The target is a LytTR family DNA-binding domain-containing protein from Bacillales.

Target sequence: MTVKTEDKTLFINPEDIDYIEGAEGKVNIHFNNESFKADYTLNELEEKLKVYGFYRCHRSYIINLQKVTEMITWSKNSYSIKIDGLENTFVPLSRNRVKEIQGYFNSHTVQFTEN

Starting nanobody, numbered sequentially like the target: QVQLVESGGGSVQAGGSLRLSCAASGVTYFIPKMGWFRQAPGKQREFVAAITGNGRITYYADSVKGRFTITRDNAKNTMYLQMDSLKPEDTAVYYCNAIVLTESGTLNNYWGQGTQVTVSS

Folding the sequences together gives this model.
Amino acid sequence: MTVKTEDKTLFINPEDIDYIEGAEGKVNIHFNNESFKADYTLNELEEKLKVYGFYRCHRSYIINLQKVTEMITWSKNSYSIKIDGLENTFVPLSRNRVKEIQGYFNSHTVQFTEN
Amino acid sequence: QVQLVESGGGSVQAGGSLRLSCAASGVTYFIPKMGWFRQAPGKQREFVAAITGNGRITYYADSVKGRFTITRDNAKNTMYLQMDSLKPEDTAVYYCNAIVLTESGTLNNYWGQGTQVTVSS
């Protein structure tokens, strides 16, 4: 997959991307413990990467489902996603996506139900 | 429409082996995870094993670790469960499961019809 940035075109293997972050009008692609600004919107990247298993988990974040390891519940309305190999990164999860993500994780967990 | 078809079930003596297959069809986008669950008569359905779409991460229930191996062939959209050192406690209907990322960006759960595995002592 090729990605255009401000000053060059990069070849990126989608499997190496960990997550994508939008903040203050900028979009950053995180991979190989590095990040770079991309010349795409989150909506454009969501559409481009959907065929590779990338999921819009929050209005400002897209995660690689093949790298997610767990969902953390901080409170009734505060949730995060953990990504394999990224010990200090907590990606926000929108409340309206929680049931879908619980279903994803329940496909490899015991049959307990929460709320 | 997504369909999952299991095969490879049957009867075997304790200590024997079986290999289950699950073929997926009607998938338009991506299957980020596939797995196996099982249900014995009078018991709840329980998790057995799962594998991510790229094959990098596998999960196993403690009761099957070291005896069962899950693999995936993405060219065929088919998942396999190699079951070795089978015990009578492994007797159950085995169900294939897939999580599919749809065109609309949602995650949907699909199940197969099940295949019987019977392990005699």

The structures and binding outcomes here are all predictions, with no measured affinities behind them.

Problem: Binder Ile57 grazes target Gln66, Tyr59 rests on target His108, and the Gly105 backbone hydrogen-bonds to target Arg97. What do I57Q, Y59L and G105T do?

Solution: The mutant comes out behind in the prediction. It has no reliable placement on the target, though threonine may crowd a spot suited to glycine. The parent sequence, our best design so far, changes only when a mutant beats it.

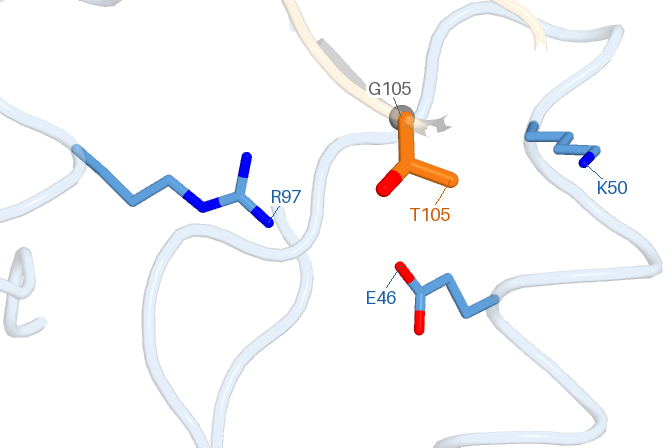
G105T near target Glu46, Lys50 and Arg97, with the old side chain gray, the new one orange and target residues blue. Throughout, dashed lines are the polar contacts of just the one model drawn; only those that persist from model to model count as bonds in the text.

Problem: Binder Pro32 sits against target Leu65 and Tyr104, Thr102 brushes target Lys50, and Thr106 meets target Glu100. How does a mutant with P32Y, T102S and T106K fare?

Solution: It is a poorer predicted binder, with an uncertain pose. Tyrosine may be too bulky for proline's place.

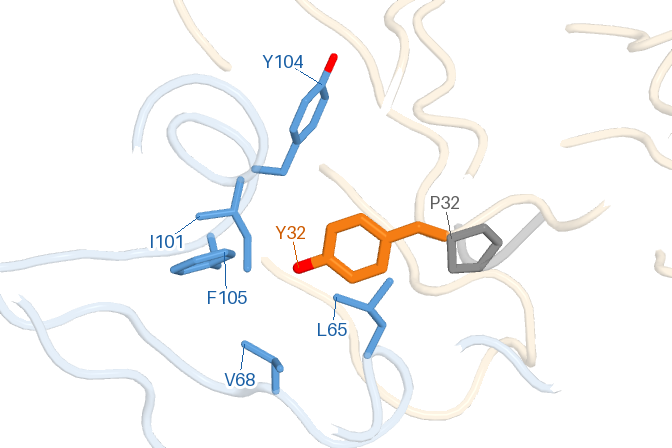
P32Y beside target Leu65 and Tyr104.

Problem: Consider F30D, Y59A and L107I. Binder Phe30 covers target Val51, Tyr52, Gly53 and Gln66; Tyr59 contacts target His108; Leu107 lies against target Tyr55, Leu65 and Glu100. What follows?

Solution: The mutant underperforms in silico and finds no convincing pose. A charged aspartate is plausibly a poor substitute for a ring covering a largely nonpolar patch.

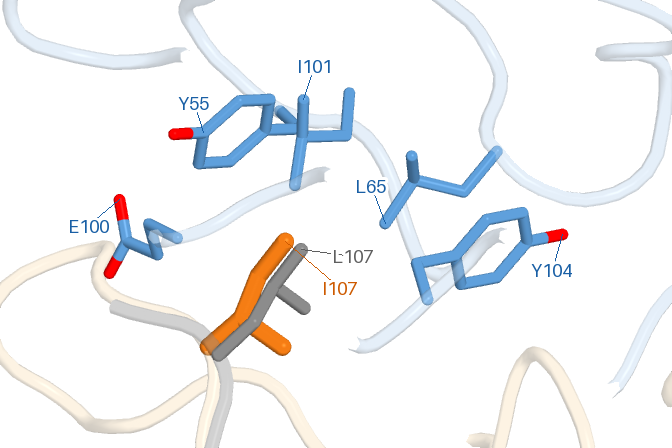
L107I among target Tyr55, Leu65 and Glu100.

Problem: Binder Ile99 contacts target Tyr104, the Glu103 backbone bonds to target Lys50, and Leu107 meets target Tyr55, Leu65 and Glu100. What happens with I99Y, E103W and L107H?

Solution: This mutant falls far behind in the prediction, and its placement is unresolved. The added rings may overcrowd CDR3, the third binding loop.

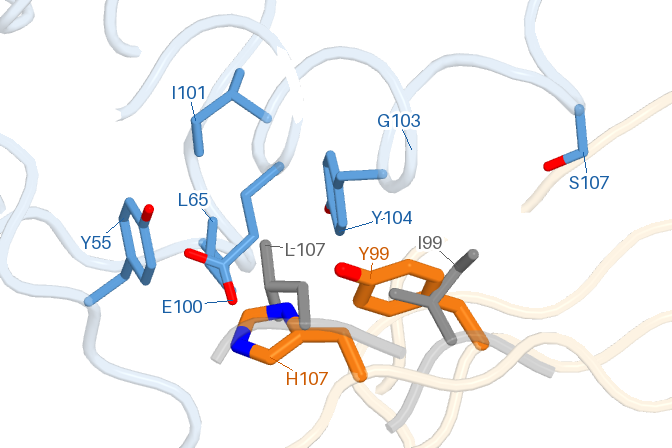
L107H and I99Y near target Tyr55, Glu100 and Tyr104.

Problem: Binder Lys33 lies along target Tyr104 and His108, hydrogen-bonding to the Tyr104 backbone, Ser107 and His108. Binder Arg56 forms a salt bridge with target Glu15, and Ile57 skims target Gln66. What about K33A, R56L and I57D?

Solution: The result is a much poorer predicted binder with no dependable pose. Alanine and leucine cannot supply those polar side-chain bonds, a likely cost.

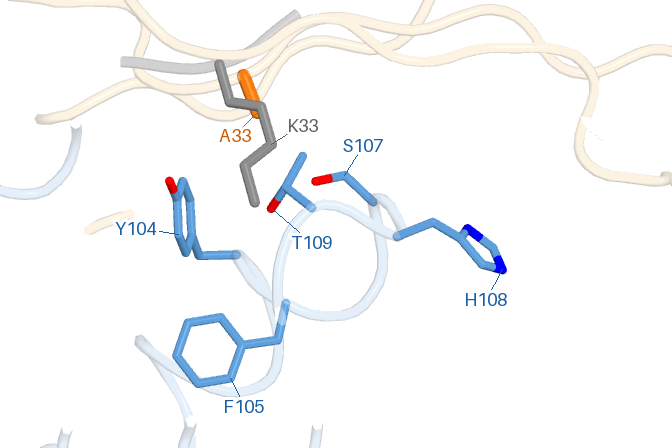
K33A beside target Tyr104, Ser107 and His108.

Problem: Now take K33N, Y59H and E103W. Binder Lys33 bonds to target Tyr104, Ser107 and His108, Tyr59 leans on that histidine, and the Glu103 backbone holds target Lys50. Where does this mutant land?

Solution: It underperforms badly in silico, without settling into a clear pose. Asparagine can donate hydrogen bonds but may lack lysine's reach, although the other swaps could share the blame.

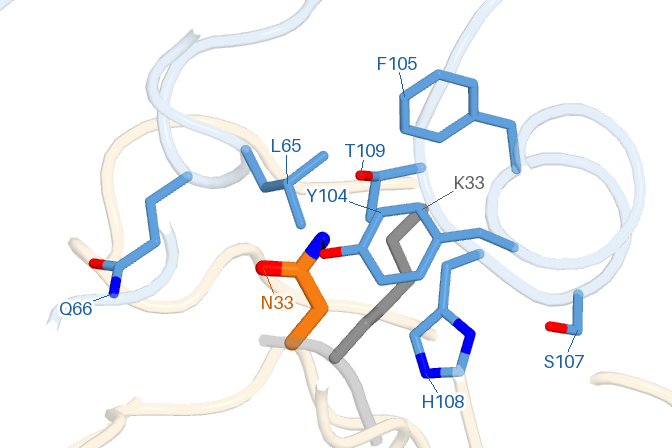
K33N near target Tyr104, Ser107 and His108.

Problem: Binder Ile57 lightly meets target Gln66, Ile99 rests on target Tyr104, and the Gly105 backbone bonds to target Arg97. What comes of I57G, I99T and G105K?

Solution: The mutant comes out behind in the prediction, its pose uncertain. Reduced nonpolar surface at 57 and 99, or added bulk at 105, could explain it.

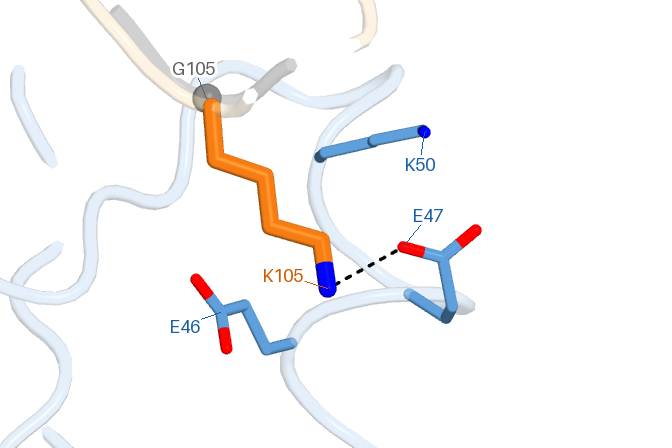
G105K near target Glu46, Glu47 and Lys50.

Problem: Binder Pro32 touches target Leu65 and Tyr104, Ile99 shares that tyrosine, and the Glu103 backbone bonds to target Lys50. How do P32T, I99V and E103L compare?

Solution: The prediction is about level, so the parent sequence stays. Binder Thr32 keeps target Leu65 and adds a backbone bond to target Gln66, while Val99 retains target Tyr104. Binder Leu103 still bonds to target Lys50, as a backbone contact needs no glutamate. The binder's links from Arg56 to target Glu15 and from Gly105 to target Arg97 disappear, perhaps offsetting any gain.

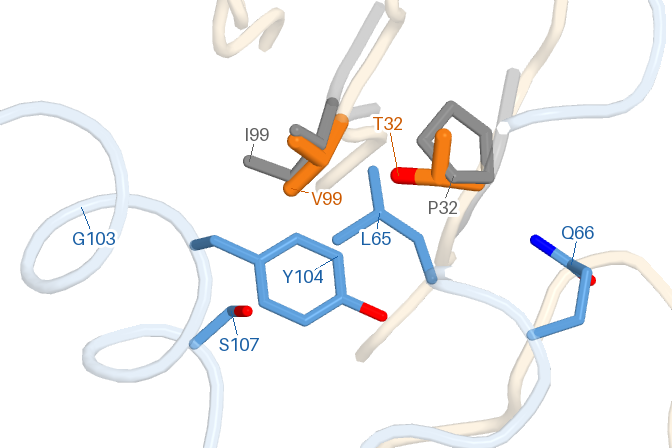
P32T and I99V beside target Leu65, Gln66 and Tyr104.

Problem: Binder Arg56 pairs with target Glu15, Ile57 grazes target Gln66, and Ile99 contacts target Tyr104. What do R56K, I57L and I99V bring?

Solution: This mutant outperforms in silico and becomes the parent sequence. Binder Lys56 only brushes target Glu15, and Val99 keeps target Tyr104. Binder Leu57 now nestles against target Lys67 and Asp84, whose side-chain carbons offer packing surface despite their charged tips. That fit may drive the gain, but no swap is tested alone.

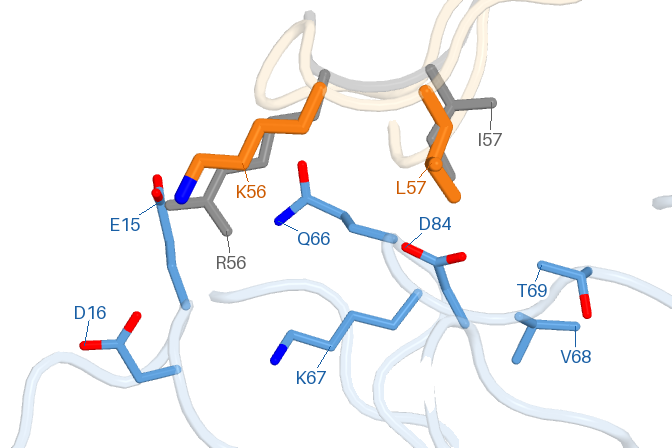
I57L and R56K near target Glu15, Lys67 and Asp84.

Problem: Binder Pro32 meets target Leu65 and Tyr104, Val99 meets the same tyrosine, and Asn109 skims target Gly103, Tyr104 and Ser107. What is the effect of P32A, V99I and N109Q?

Solution: Predicted binding is essentially unchanged, and the swaps are dropped. Binder Ala32 keeps only target Tyr104, Ile99 adds target Ser107, and Gln109 just grazes that serine. Binder Thr52 loses target Gln66, and Leu57 loses target Asp84. Positions 32 and 99 seem to tolerate some compact alternatives.

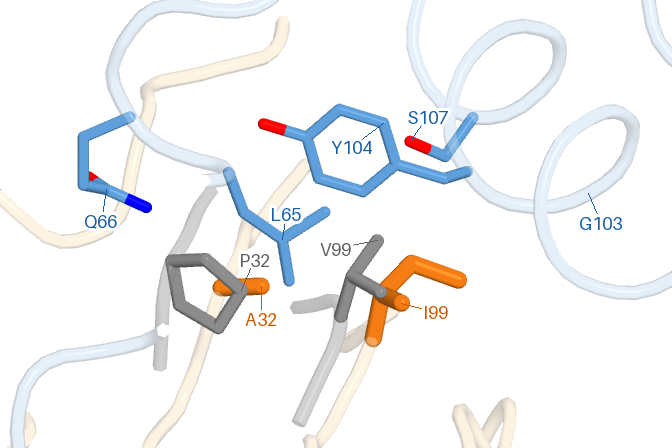
P32A and V99I near target Leu65, Tyr104 and Ser107.

Problem: Binder Gly53 and Asn54 both make backbone bonds to target Gln66, with Asn54 also pressed against it. Binder Leu101 lies on target Lys50 and Gly53. What about G53E, N54L and L101F?

Solution: The mutant comes out far behind in the prediction and cannot be placed reliably. The swaps may distort the CDR2 loop around target Gln66, or phenylalanine may overfill leucine's site.

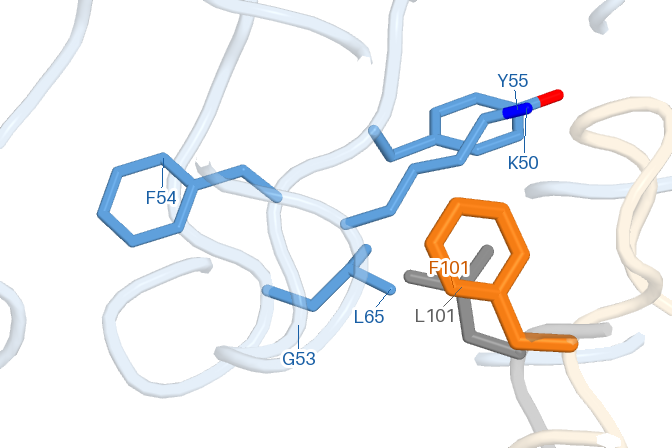
L101F beside target Lys50, Gly53 and Tyr55.

Problem: In the parent sequence, Tyr29 contacts target Lys50 and Val51, the Gly53 backbone bonds to target Gln66, and Thr106 rests on target Glu100. How do Y29D, G53S and T106S fare?

Solution: They give a better predicted binder, and all are carried forward. Yet binder Asp29 has no lasting contact, Ser53 only skims target Gln66, and Ser106 only skims target Glu100. Binder Leu107 also loses a backbone bond to that glutamate. The contacts do not explain the gain.

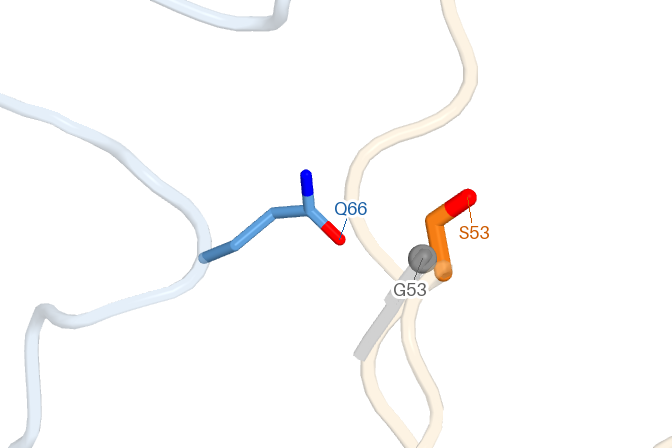
G53S beside target Gln66.

Problem: Binder Thr52 sits against target Gln66, Ser53 brushes it, and Tyr59 now hydrogen-bonds to the backbone of target Val68. What happens with T52Y, S53N and Y59M?

Solution: The mutant underperforms heavily in silico. Binder Tyr52 moves to target Tyr104 and His108, Met59 joins it at His108, and Asn53 still brushes target Gln66. Binder Lys33, Phe37 and Phe47 pick up target Ser107, but Asn54 and Leu57 lose their packing with target Gln66 and Lys67. The large tyrosine may lever CDR2 away.

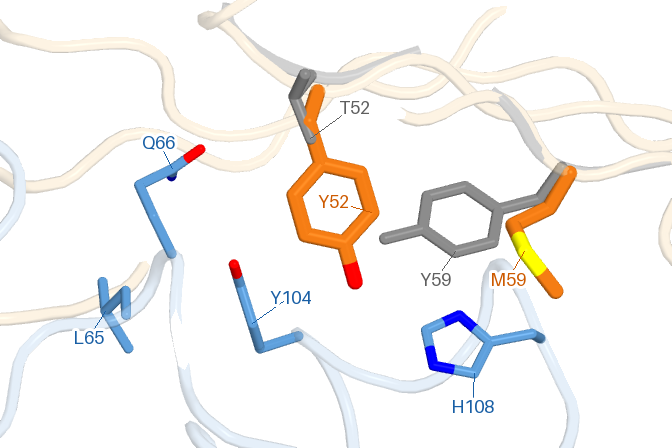
Y59M and T52Y near target Gln66, Tyr104 and His108, with the old binder overlaid on the new pose.

Problem: Binder Asn97 grazes target Asn106, the Glu103 backbone bonds to target Lys50, and Gly105 lies lightly against target Lys50, Tyr55, Arg97 and Glu100. What do N97T, E103Y and G105Q do?

Solution: They make a far poorer predicted binder. Binder Thr97 has no steady partner, Tyr103 trades the backbone bond for packing on target Lys50 and a bond to target Glu47, and Gln105 brushes a wider area. Binder Lys33 and Phe37 gain target Ser107, and Ser53 bonds to target Gln66, but Leu101 loses target Lys50. The added bulk probably unseats CDR3.

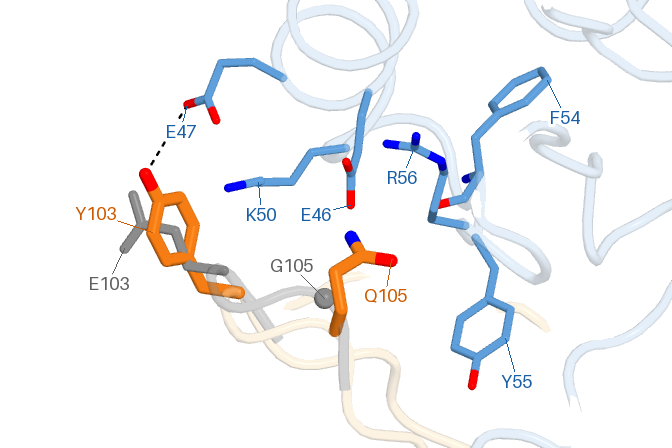
G105Q and E103Y near target Glu47, Lys50 and Tyr55.

Problem: Take G105A, L107I and N109K. Binder Gly105 skims target Lys50, Tyr55, Arg97 and Glu100; Leu107 rests on that tyrosine and glutamate; Asn109 bonds to the backbone of target Gly103. What is the outcome?

Solution: The mutant lands far behind in the prediction. Binder Ala105 keeps the same light contacts, Ile107 adds target Ile101 and Tyr104, and Leu101 gains target Leu65. Binder Lys109 touches target Gly103 without the hydrogen bond. That loss, or strain in the loop, may outweigh the extra packing.

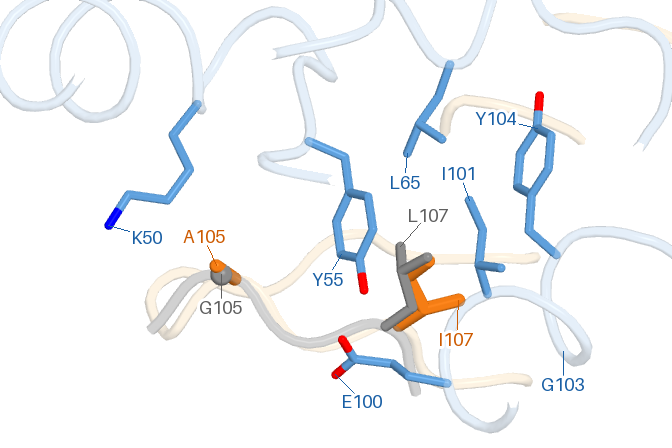
L107I and G105A near target Tyr55, Glu100, Ile101 and Tyr104.

Problem: Binder Asn54 hugs and bonds to target Gln66, Tyr59 bonds to the target Val68 backbone, and Gly105 brushes target Lys50, Tyr55, Arg97 and Glu100. What about N54R, Y59K and G105Y?

Solution: In silico, this mutant underperforms by a wide margin. Binder Arg54 forms a salt bridge with target Glu15, Lys59 meets target His108, and Tyr105 covers target Glu46, Glu47 and Lys50 while its backbone bonds to Arg97. Binder Asp29 pairs with target Lys50, and Pro32 and Ser53 bond to target Gln66. However, binder Leu57 loses target Lys67, and Glu103 loses its bond to target Lys50. The new contacts apparently cannot replace the displaced ones.

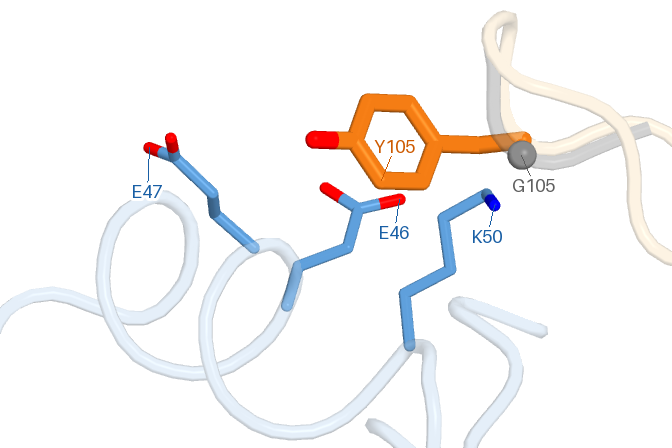
G105Y beside target Glu46, Glu47 and Lys50.

Problem: Binder Tyr59 bonds to the backbone of target Val68, while Val100 and Asn108 have no steady target partners. How does a mutant with Y59F, V100L and N108R do?

Solution: It comes out ahead in the prediction and becomes the parent sequence. Binder Phe59, lacking the hydroxyl, only grazes target Val68 and Thr69, and neither Leu100 nor Arg108 holds the target. The lost bond seems dispensable, but the contacts leave the improvement unexplained.

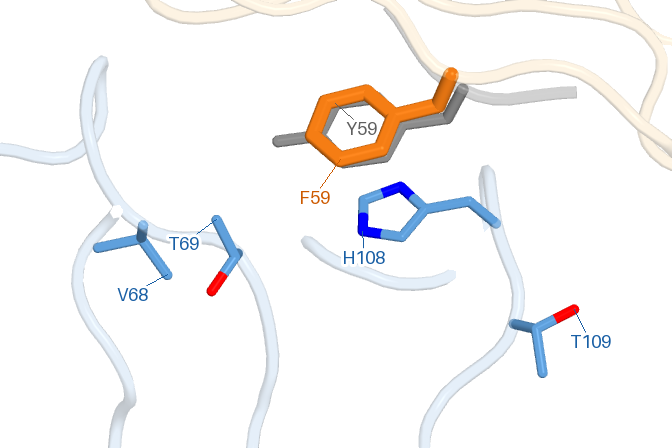
Y59F near target Val68, Thr69 and His108.

Problem: Binder Asn54 bonds to and rests on target Gln66, Leu57 lies against target Lys67 and Asp84, and Phe59 skims target Val68 and Thr69. What follows from N54G, L57N and F59Y?

Solution: The mutant is a much poorer predicted binder. Binder Gly54 hardly reaches target Gln66, Asn57 exchanges its packing for a bond to that residue's backbone, and Tyr59 turns to target His108. Binder Gly105 regains its bond to target Arg97, while Phe37 loses target Asn106. Weaker CDR2 packing is a likely cause.

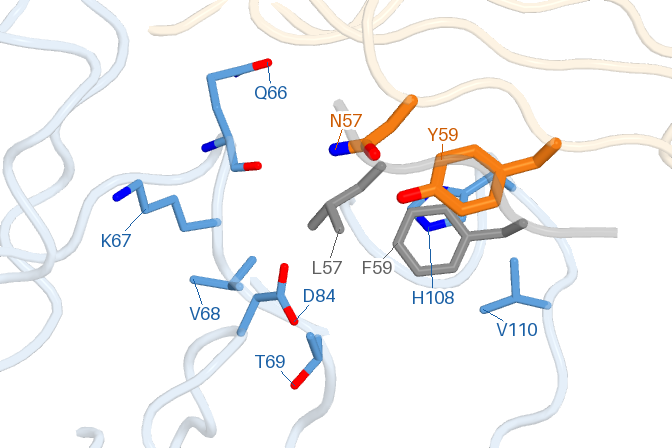
L57N and F59Y near target Gln66, Lys67, Asp84 and His108.

The best design overall carries Y29D, G53S, R56K, I57L, Y59F, I99V, V100L, T106S and N108R. It comes out far ahead of the starting nanobody in the prediction, with a confidently modelled interface.

Final sequence: QVQLVESGGGSVQAGGSLRLSCAASGVTDFIPKMGWFRQAPGKQREFVAAITSNGKLTFYADSVKGRFTITRDNAKNTMYLQMDSLKPEDTAVYYCNAVLLTESGSLRNYWGQGTQVTVSS

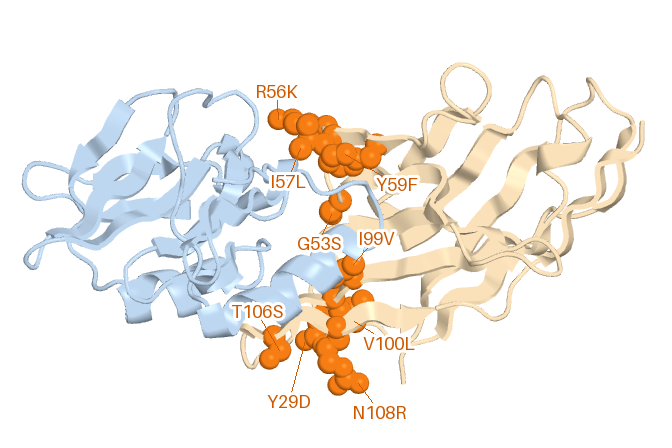
The final complex, with the target pale blue, the binder pale orange and the side chains that differ from the start as orange spheres.

What does this target want from a binder? The predictions favor nonpolar packing secured by hydrogen bonds, many involving backbone atoms. Binder Phe30 supplies a ring over target Val51 to Gly53, and leucines at 101 and 107 cover target Lys50 and Gly53, and Tyr55, Glu100 and Tyr104, respectively. Around target Tyr104, they favor a compact residue at binder position 32, valine or isoleucine at 99, and the long hydrogen-bond donor Lys33. Binder Thr52 and Asn54 hold target Gln66, and Leu57 meets target Lys67 and Asp84. The backbone at binder position 103 bonds to target Lys50, Asn109 bonds to target Gly103, and framework Phe37 rests on target Asn106.

The predictions also favor keeping binder Gly105, a small residue at 53 and phenylalanine at 59. They weigh against large rings at 32, 52, 99 and 103, polar residues at 57, and shortening Lys33, though these lessons all come from combined swaps. Extra contacts, salt bridges included, bring no predicted benefit in these mutants when the established ones give way.